# Substitutions in a minibinder against a DUF4154 domain-containing protein

The target was a DUF4154 domain-containing protein from unclassified candidate division Zixibacteria.

Target sequence: MRRYLPVFFVSLLVAGNIWAQESSEKEIANKARIMVTIINNTEWPGQSGTGEDTFTISVIGQPKFIEKLKQLASQELKAIKNITVRSVTVDDDISQSNVVFIADGDLSLLAKVLKKVENQPILTASDVKGFARYGVIVELESAKDGGGNVEYLINKMVLRKSGLKMSEDVVKKAHKTFGK

Starting binder sequence: SELEQRVKDLIQEIENMQNVLKTARETGNGPMSEQEKELKKILIALIAQTTTELIITWIEANA

In silico complex, binder last:
């Protein structure tokens, strides 16, 4: 009598790979969804709403995040007629951006980005742990529940210095806030 | 010169890291965090590298 242990073992390995990929994709989608929500609830000073200027979202790293962000931005930010989501390096002209997202990087990269964008109406964000304390406005953090849920942290001091006007509801819903 | 440009780039990097440390301290209350300690180690290494490049520049100019 032969057992089907090899078939079950292979099925468990395949199921495990599917679960890991699906959880990673959920996390990426939730990160992009939070960014679009925050963008929808933030006002950039000096923008008249004429639609003549391009709203630029510059992303350093993570091609899958860029692609998901493009998809959601086109679906959810329809009031912004000229949206560009682009892949950049720190050496590109990121100071012309409305949003700069660091999806991959270290403290040296962060220091260079912040020097280029400090005290300007540019929404800085990252999913690198600790970057809100170091001066990005929004940090995305994976929730500890393991389900691909994402929370966000806000540095209120840096937000204030940027001149951006973020909705009070969005700030209150942050998992944690820094500064006053 | 190439040496002069390298020193200018290192000085700029030191300033960038100092600004990150300033922001971290202004953002947080209490004792220096582990991340702040790591940032200080990086900054000290950058200062040491810049000092070495300046010394090399001086030696080459006076050789």
């Amino acid at each position: 009598m032969r057992r089907y242990l090899p078939v079950f073992f292979v099925s468990l390995l395949v199921a495990g790979n599917i679960w890991a990929q699906e959880s990673s994709e959920k996390e990426i989608a939730n990160k992009a969804r939070i960014m679009v929500t925050i963008i929808n609830n933030t006002e950039w000073p000096g923008q008249s709403g004429t639609g003549e200027d391009t709203f630029t979202i510059s992303v350093i790293g993570q091609p899958k995040f860029i692609e998901k962000l493009k998809q959601l931005a086109s679906q959810e930010l329809k009031a912004i007629k000229n949206i560009t989501v682009r892949s950049v390096t720190v050496d590109d002209d990121i100071s012309q951006s409305n949003v700069v997202f660091i999806a991959d990087g270290d403290l040296s990269l962060l220091a260079k980005v912040l020097k280029k964008v400090e005290n300007q109406p540019i929404l800085t964000a990252s999913d690198v742990k600790g970057f809100a304390r170091y001066g990005v406005i929004v940090e995305l953090e994976s929730a500890k529940d393991g389900g691909g849920n994402v929370e966000y942290l806000i540095n209120k001091m840096v937000l204030r210095k940027s001149g951006l006007k973020m909705s009070e509801d969005v700030v209150k819903k942050a998992h944690k806030t820094f500064g006053k | 010169s190439e040496l002069e440009q390298r020193v200018k780039d290192l000085i700029q990097e030191i300033e960038n890291m100092q600004n990150v440390l300033k922001t971290a301290r202004e953002t947080g209350n209490g004792p220096m965090s582990e991340q702040e300690k790591e940032l200080k180690k990086i900054l000290i290494a950058l200062i040491a590298q810049t000092t070495t490049e300046l010394i090399i520049t001086w030696i080459e100019a006076n050789a």

All structures and outcomes described here are predictions from a structural model, and none was verified by measurement.

1. A24F, in the binder's first helix, was predicted to be unfavorable for binding. In the starting design, A24 packed against the target's Y134, whereas the phenylalanine variant could not be placed on the target with confidence. Alanine lets a helix lie very close to its partner, so a likely explanation is that the ring needed more room than this spot offered.

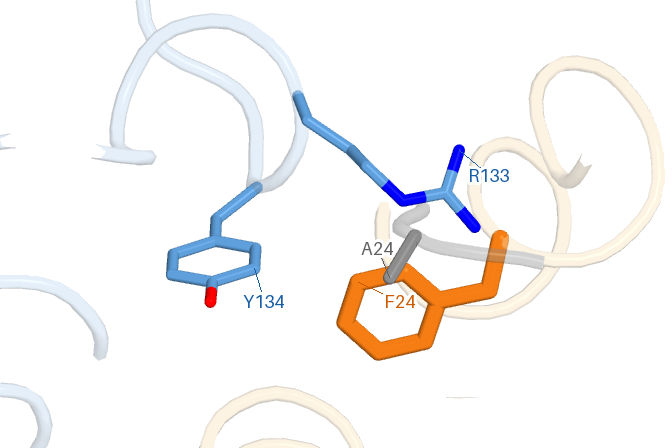
A24F is shown beside target residues R133 and Y134, with the old side chain in gray, the new one in orange and the target's residues in blue. The close-ups each come from a single predicted structure, whose polar contacts are dashed; the description keeps to bonds found in a majority of the models.

2. Once T23A was introduced, the design became a weaker binder in the prediction. T23, also in the first helix, had rested against the target's Y134, and with alanine no reliable bound arrangement emerged. The substitution removed both a methyl and a hydroxyl group, which may have left too little side chain to cover the tyrosine.

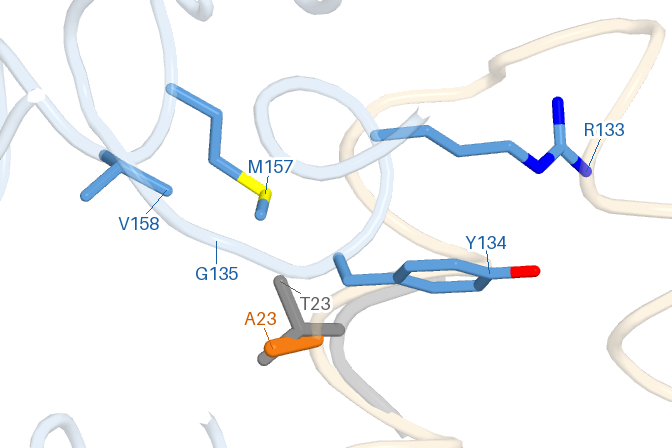
T23A is laid onto the earlier design's pose, with target residues R133, Y134, G135, M157 and V158.

3. In silico, T23I left affinity for the target about where it was. Where threonine had packed on the target's Y134, isoleucine only grazed it, along with L114, E118, R133, G135, M157 and V158. Both side chains branch at the beta carbon, so the result with alanine suggests that some bulk mattered here and the hydroxyl was dispensable. The starting sequence remained the best design so far.

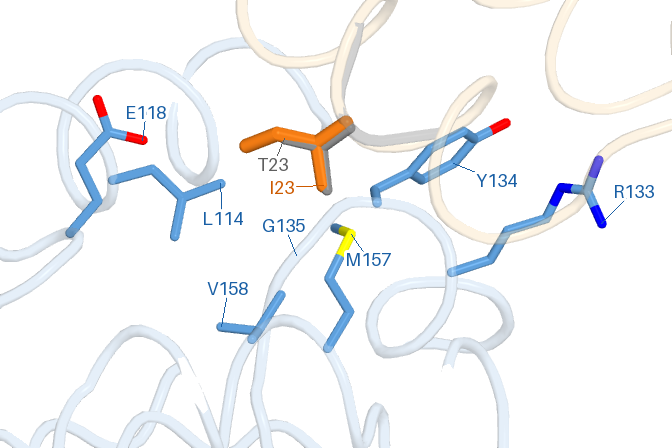
T23I is shown with target residues L114, E118, R133, Y134, G135, M157 and V158.

4. The binder with S33W was predicted to underperform the best design so far. S33 sat in the loop between the first two helices and only brushed the target's R133. Tryptophan can stack against arginine, but the model found no convincing complex for this variant. So faint an original contact explains little, though the large ring may have disturbed the shape of the loop.

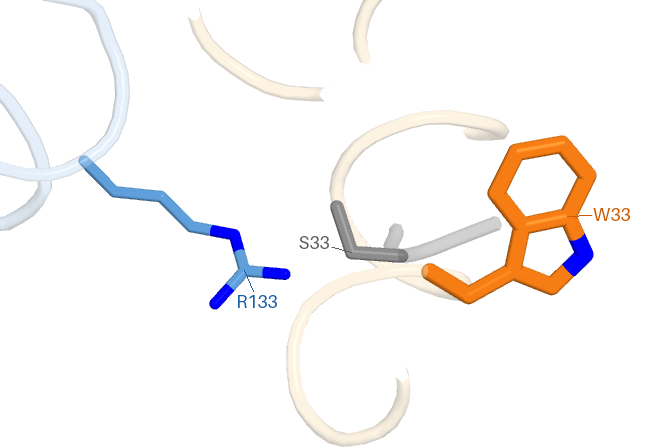
S33W is shown with target residue R133.

5. With T27S, the binder was expected to bind the target better. T27, at the end of the first helix, had packed on the target's R133 and F178 and hydrogen-bonded to N155. Serine kept the R133 contact and the bond to N155, gave up F178, and formed a backbone-to-backbone hydrogen bond with the target's G179. The binder's A24 also gained packing and a backbone hydrogen bond with R133. Dropping the methyl group while keeping the hydroxyl probably let this end of the helix settle closer. T27S was carried forward in the new best design so far.

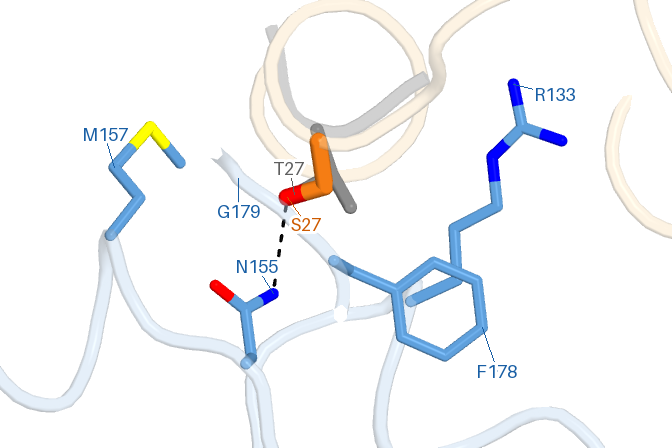
T27S is shown with target residues R133, N155, M157, F178 and G179.

6. A24F, now made on top of T27S, was computed to be strongly unfavorable for binding. In this background, A24 packed on both R133 and Y134 of the target and had its backbone hydrogen bond to R133. Phenylalanine again left the binding mode uncertain. A ring wedged into such a close approach would plausibly push the helix away, which fits the result in both backgrounds.

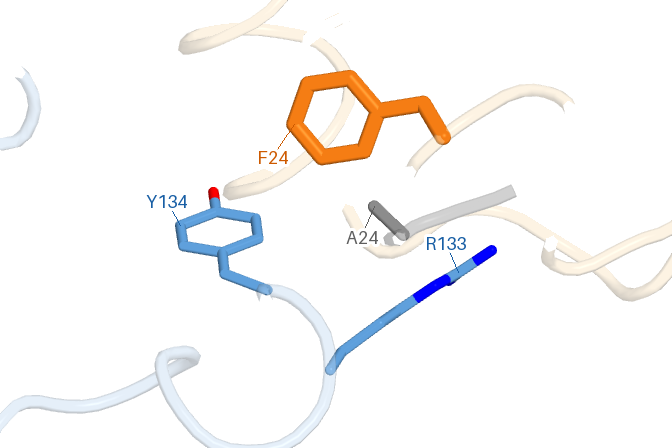
A24F is laid onto the earlier design's pose, with target residues R133 and Y134.

7. Once E36Y was introduced, the modelled binder became much weaker. E36, in the second helix, had formed a salt bridge with the target's R133, and the tyrosine variant had no dependable position on the target. Tyrosine can form hydrogen bonds, but it lacks the negative charge that pairs with arginine. Either the lost charge or the added bulk could have been responsible.

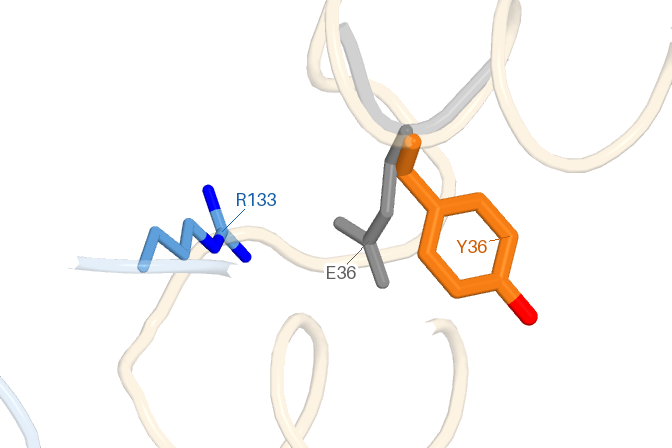
E36Y is laid onto the earlier design's pose, with target residue R133.

8. In silico, N16H sharply lowered affinity for the target. N16 lay in the first helix against A111 and K115, both on a helix of the target. With histidine, the model could not settle on a complex. The imidazole ring is larger and more rigid than an amide and may have fitted poorly there, although the contacts alone do not establish the cause.

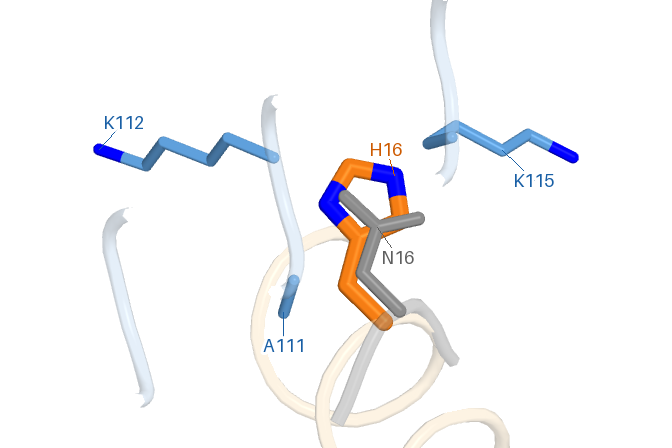
N16H is shown with target residues A111, K112 and K115.

9. The binder with E26Q fell far short of the best design so far in predicted binding. E26, late in the first helix, packed on the target's M157, while the glutamine variant gave no trustworthy pose. Glutamine has nearly the same shape as glutamate, which points to charge as the relevant difference. E26 had formed a salt bridge with the target's K161 in the starting design. That bridge was not evident after T27S, but a looser attraction may still have contributed.

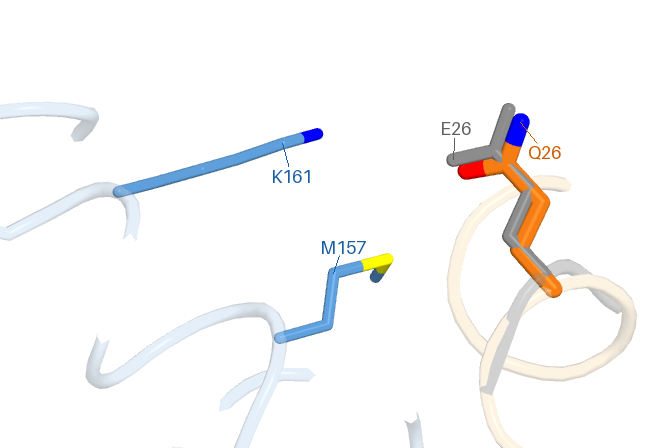
E26Q is shown with target residues M157 and K161.

10. With E36F, the binder was expected to bind the target far worse. The substitution removed the carboxylate that paired with the target's R133, and the complex could no longer be modelled with confidence. An aromatic face can interact favorably with arginine, yet neither phenylalanine nor tyrosine appeared able to stand in for the salt bridge.

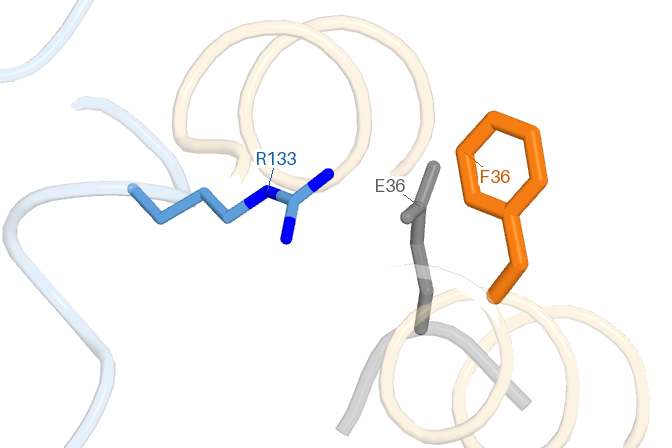
E36F is laid onto the earlier design's pose, with target residue R133.

11. V20D was predicted to be highly unfavorable for binding. V20, in the first helix, packed against the target's A111 and Y134, and no well-defined complex was found with aspartate. Placing a carboxylate against a methyl group and an aromatic ring would strip it of water with little in return. That cost, together with the loss of valine's nonpolar surface, probably accounted for the drop.

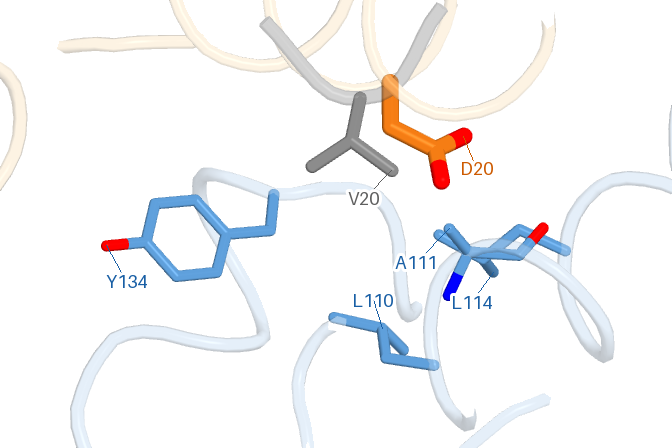
V20D is laid onto the earlier design's pose, with target residues L110, A111, L114 and Y134.

12. Once E36M was introduced, the design became a far weaker binder in the model. The salt bridge to the target's R133 was no longer possible, and the binder's placement was again unresolved. Methionine is unbranched, flexible and close to glutamate in size, so crowding was a less convincing explanation than it had been for the rings. The missing charge was the more likely common cause.

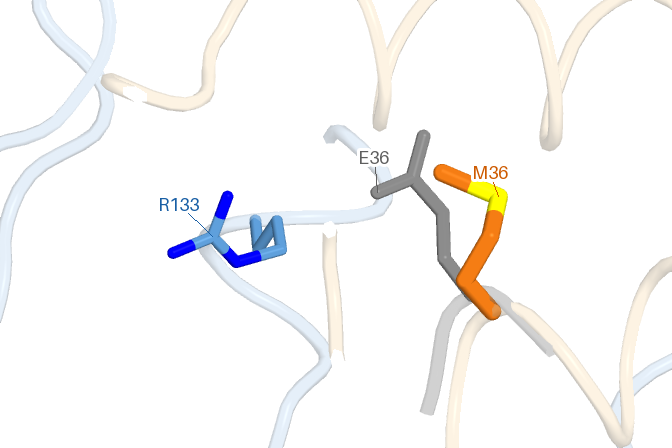
E36M is shown with target residue R133.

13. In silico, R6E greatly reduced affinity for the target. R6, early in the first helix, had no lasting contact with the target, yet the glutamate variant could not be docked reliably. The contacts do not explain this result. Reversing a charge might have altered the binder's own stability or its overall electrostatics, but that is speculation.

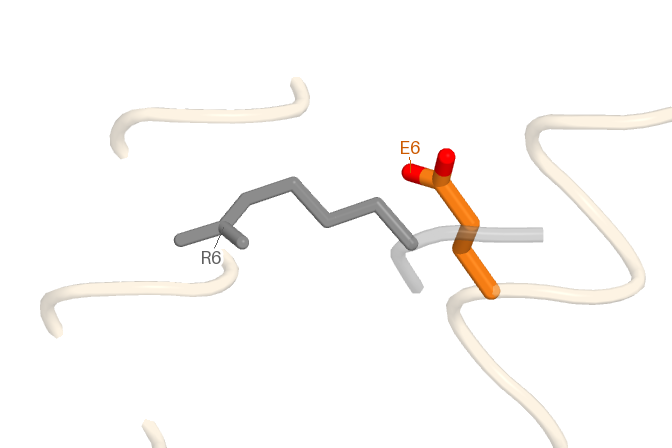
R6E is laid onto the earlier design's pose, with no target residue close enough to be drawn.

14. The binder with V20A was computed to underperform the best design so far by a wide margin. Valine's branches had rested on the target's A111 and Y134, and the alanine variant yielded no credible bound structure. Unlike aspartate, alanine adds no charge and suits a helix well. The two results together suggest that this position needed enough nonpolar volume to fill the space.

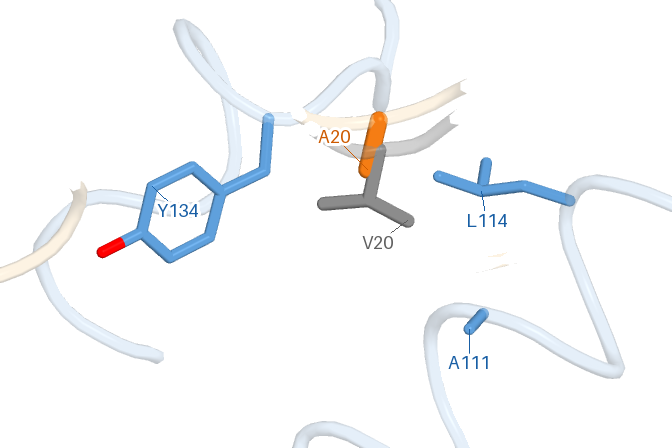
V20A is laid onto the earlier design's pose, with target residues A111, L114 and Y134.

15. With E26N, the binder was expected to bind the target much worse. Glutamate had packed on the target's M157, whereas asparagine left the binder without a clear docking position. Asparagine is both shorter and neutral. Since glutamine had kept the length and also fared badly, loss of the negative charge near the target's K161 was the simplest inference covering both.

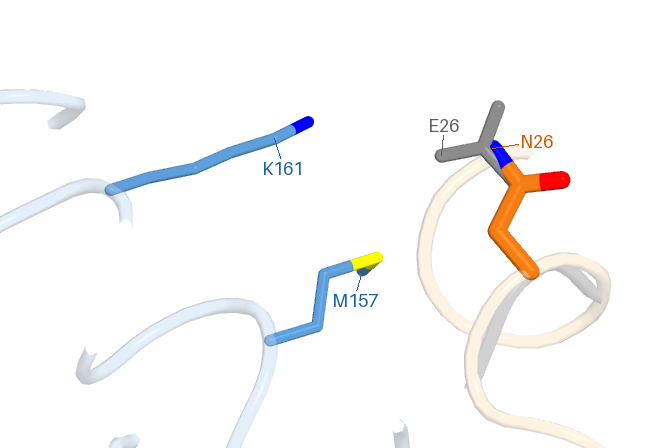
E26N is shown with target residues M157 and K161.

16. E36L was strongly unfavorable for predicted binding. Leucine is a good helix former, but it could not replace glutamate's salt bridge with the target's R133, and the model offered no firm pose. Aromatic, flexible and branched replacements had now all fared alike. None carried a negative charge, which supported the view that the ion pair was what mattered here.

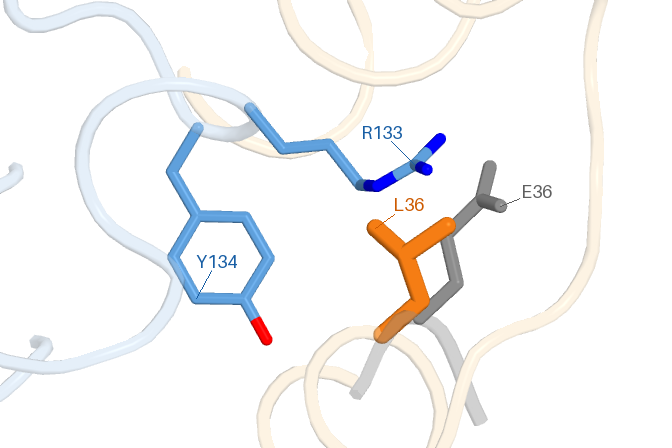
E36L is shown with target residues R133 and Y134.

17. Once L46Y was introduced, the design became a much tighter binder in the prediction. L46, in the second helix, had made no consistent contact with the target, while tyrosine packed on the target's L107 and S108. Other contacts shifted too. The binder's G30 gained a backbone hydrogen bond with R133, M32 packed on R133, and Q35 packed on K129. Meanwhile, E13 lost its hydrogen bond to S108, M17 its packing on L107, and Q35 its backbone hydrogen bond with Y134. The longer side chain seems to have added an anchor and reseated the binder, so the gain may not have been purely local. L46Y joined T27S in the best design so far.

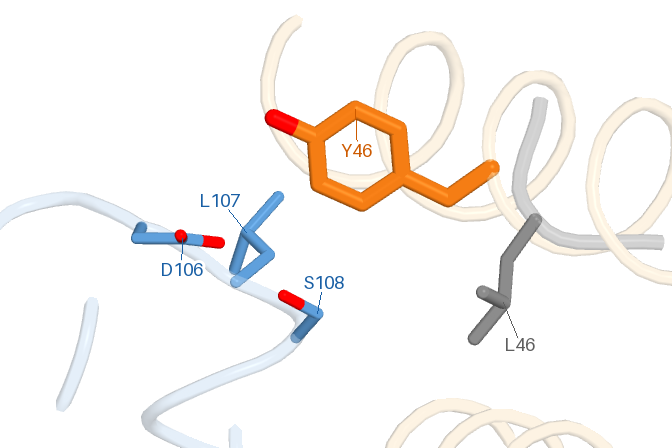
L46Y is shown with the old binder laid onto the new pose, beside target residues D106, L107 and S108.

18. In silico, Y46Q made no real difference to affinity for the target. Tyrosine's packing on the target's L107 and S108 gave way to a hydrogen bond between glutamine and the target's D106. An aromatic ring was therefore apparently not essential. Both residues reach farther than leucine and end in a polar group, which may suit this partly polar patch. Tyrosine was retained.

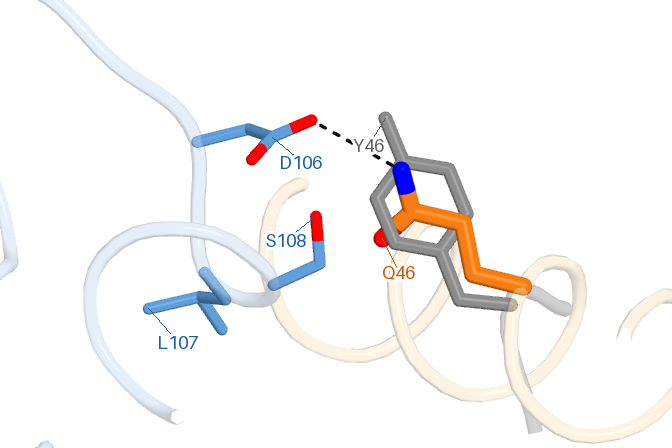
Y46Q is shown with target residues D106, L107 and S108.

The best design overall carried T27S and L46Y. It was predicted to bind far better than the starting design, and its interface was modelled with confidence.

Final binder sequence: SELEQRVKDLIQEIENMQNVLKTARESGNGPMSEQEKELKKILIAYIAQTTTELIITWIEANA

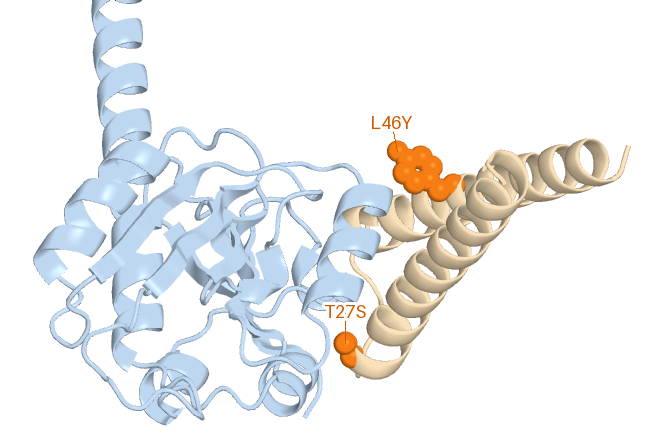
The whole final complex is shown with the target in pale blue, the binder in pale orange and the side chains that differ from the start as orange spheres.

For this target, the predictions favored close packing around its R133 and Y134. On the binder, that meant a nonpolar side chain of valine's size at position 20, threonine or isoleucine at 23, and a small alanine at 24. Serine was preferred to threonine at 27, where it hydrogen-bonded to the target's N155 and its backbone met G179. Glutamate was favored at 36, paired with the target's R133, and at 26, beside M157 and K161.

Around the target's D106, L107 and S108, the predictions favored a long, polar-tipped side chain at binder position 46, either tyrosine or glutamine. The binder's L39, I42 and L43 also packed on L107 in the final model, though they were never varied. The changes to avoid, by these predictions, were shrinking positions 20 or 23 to alanine, putting aspartate at 20, neutralizing 26 or 36, adding rings at 16, 24 or 33, and reversing the charge of R6.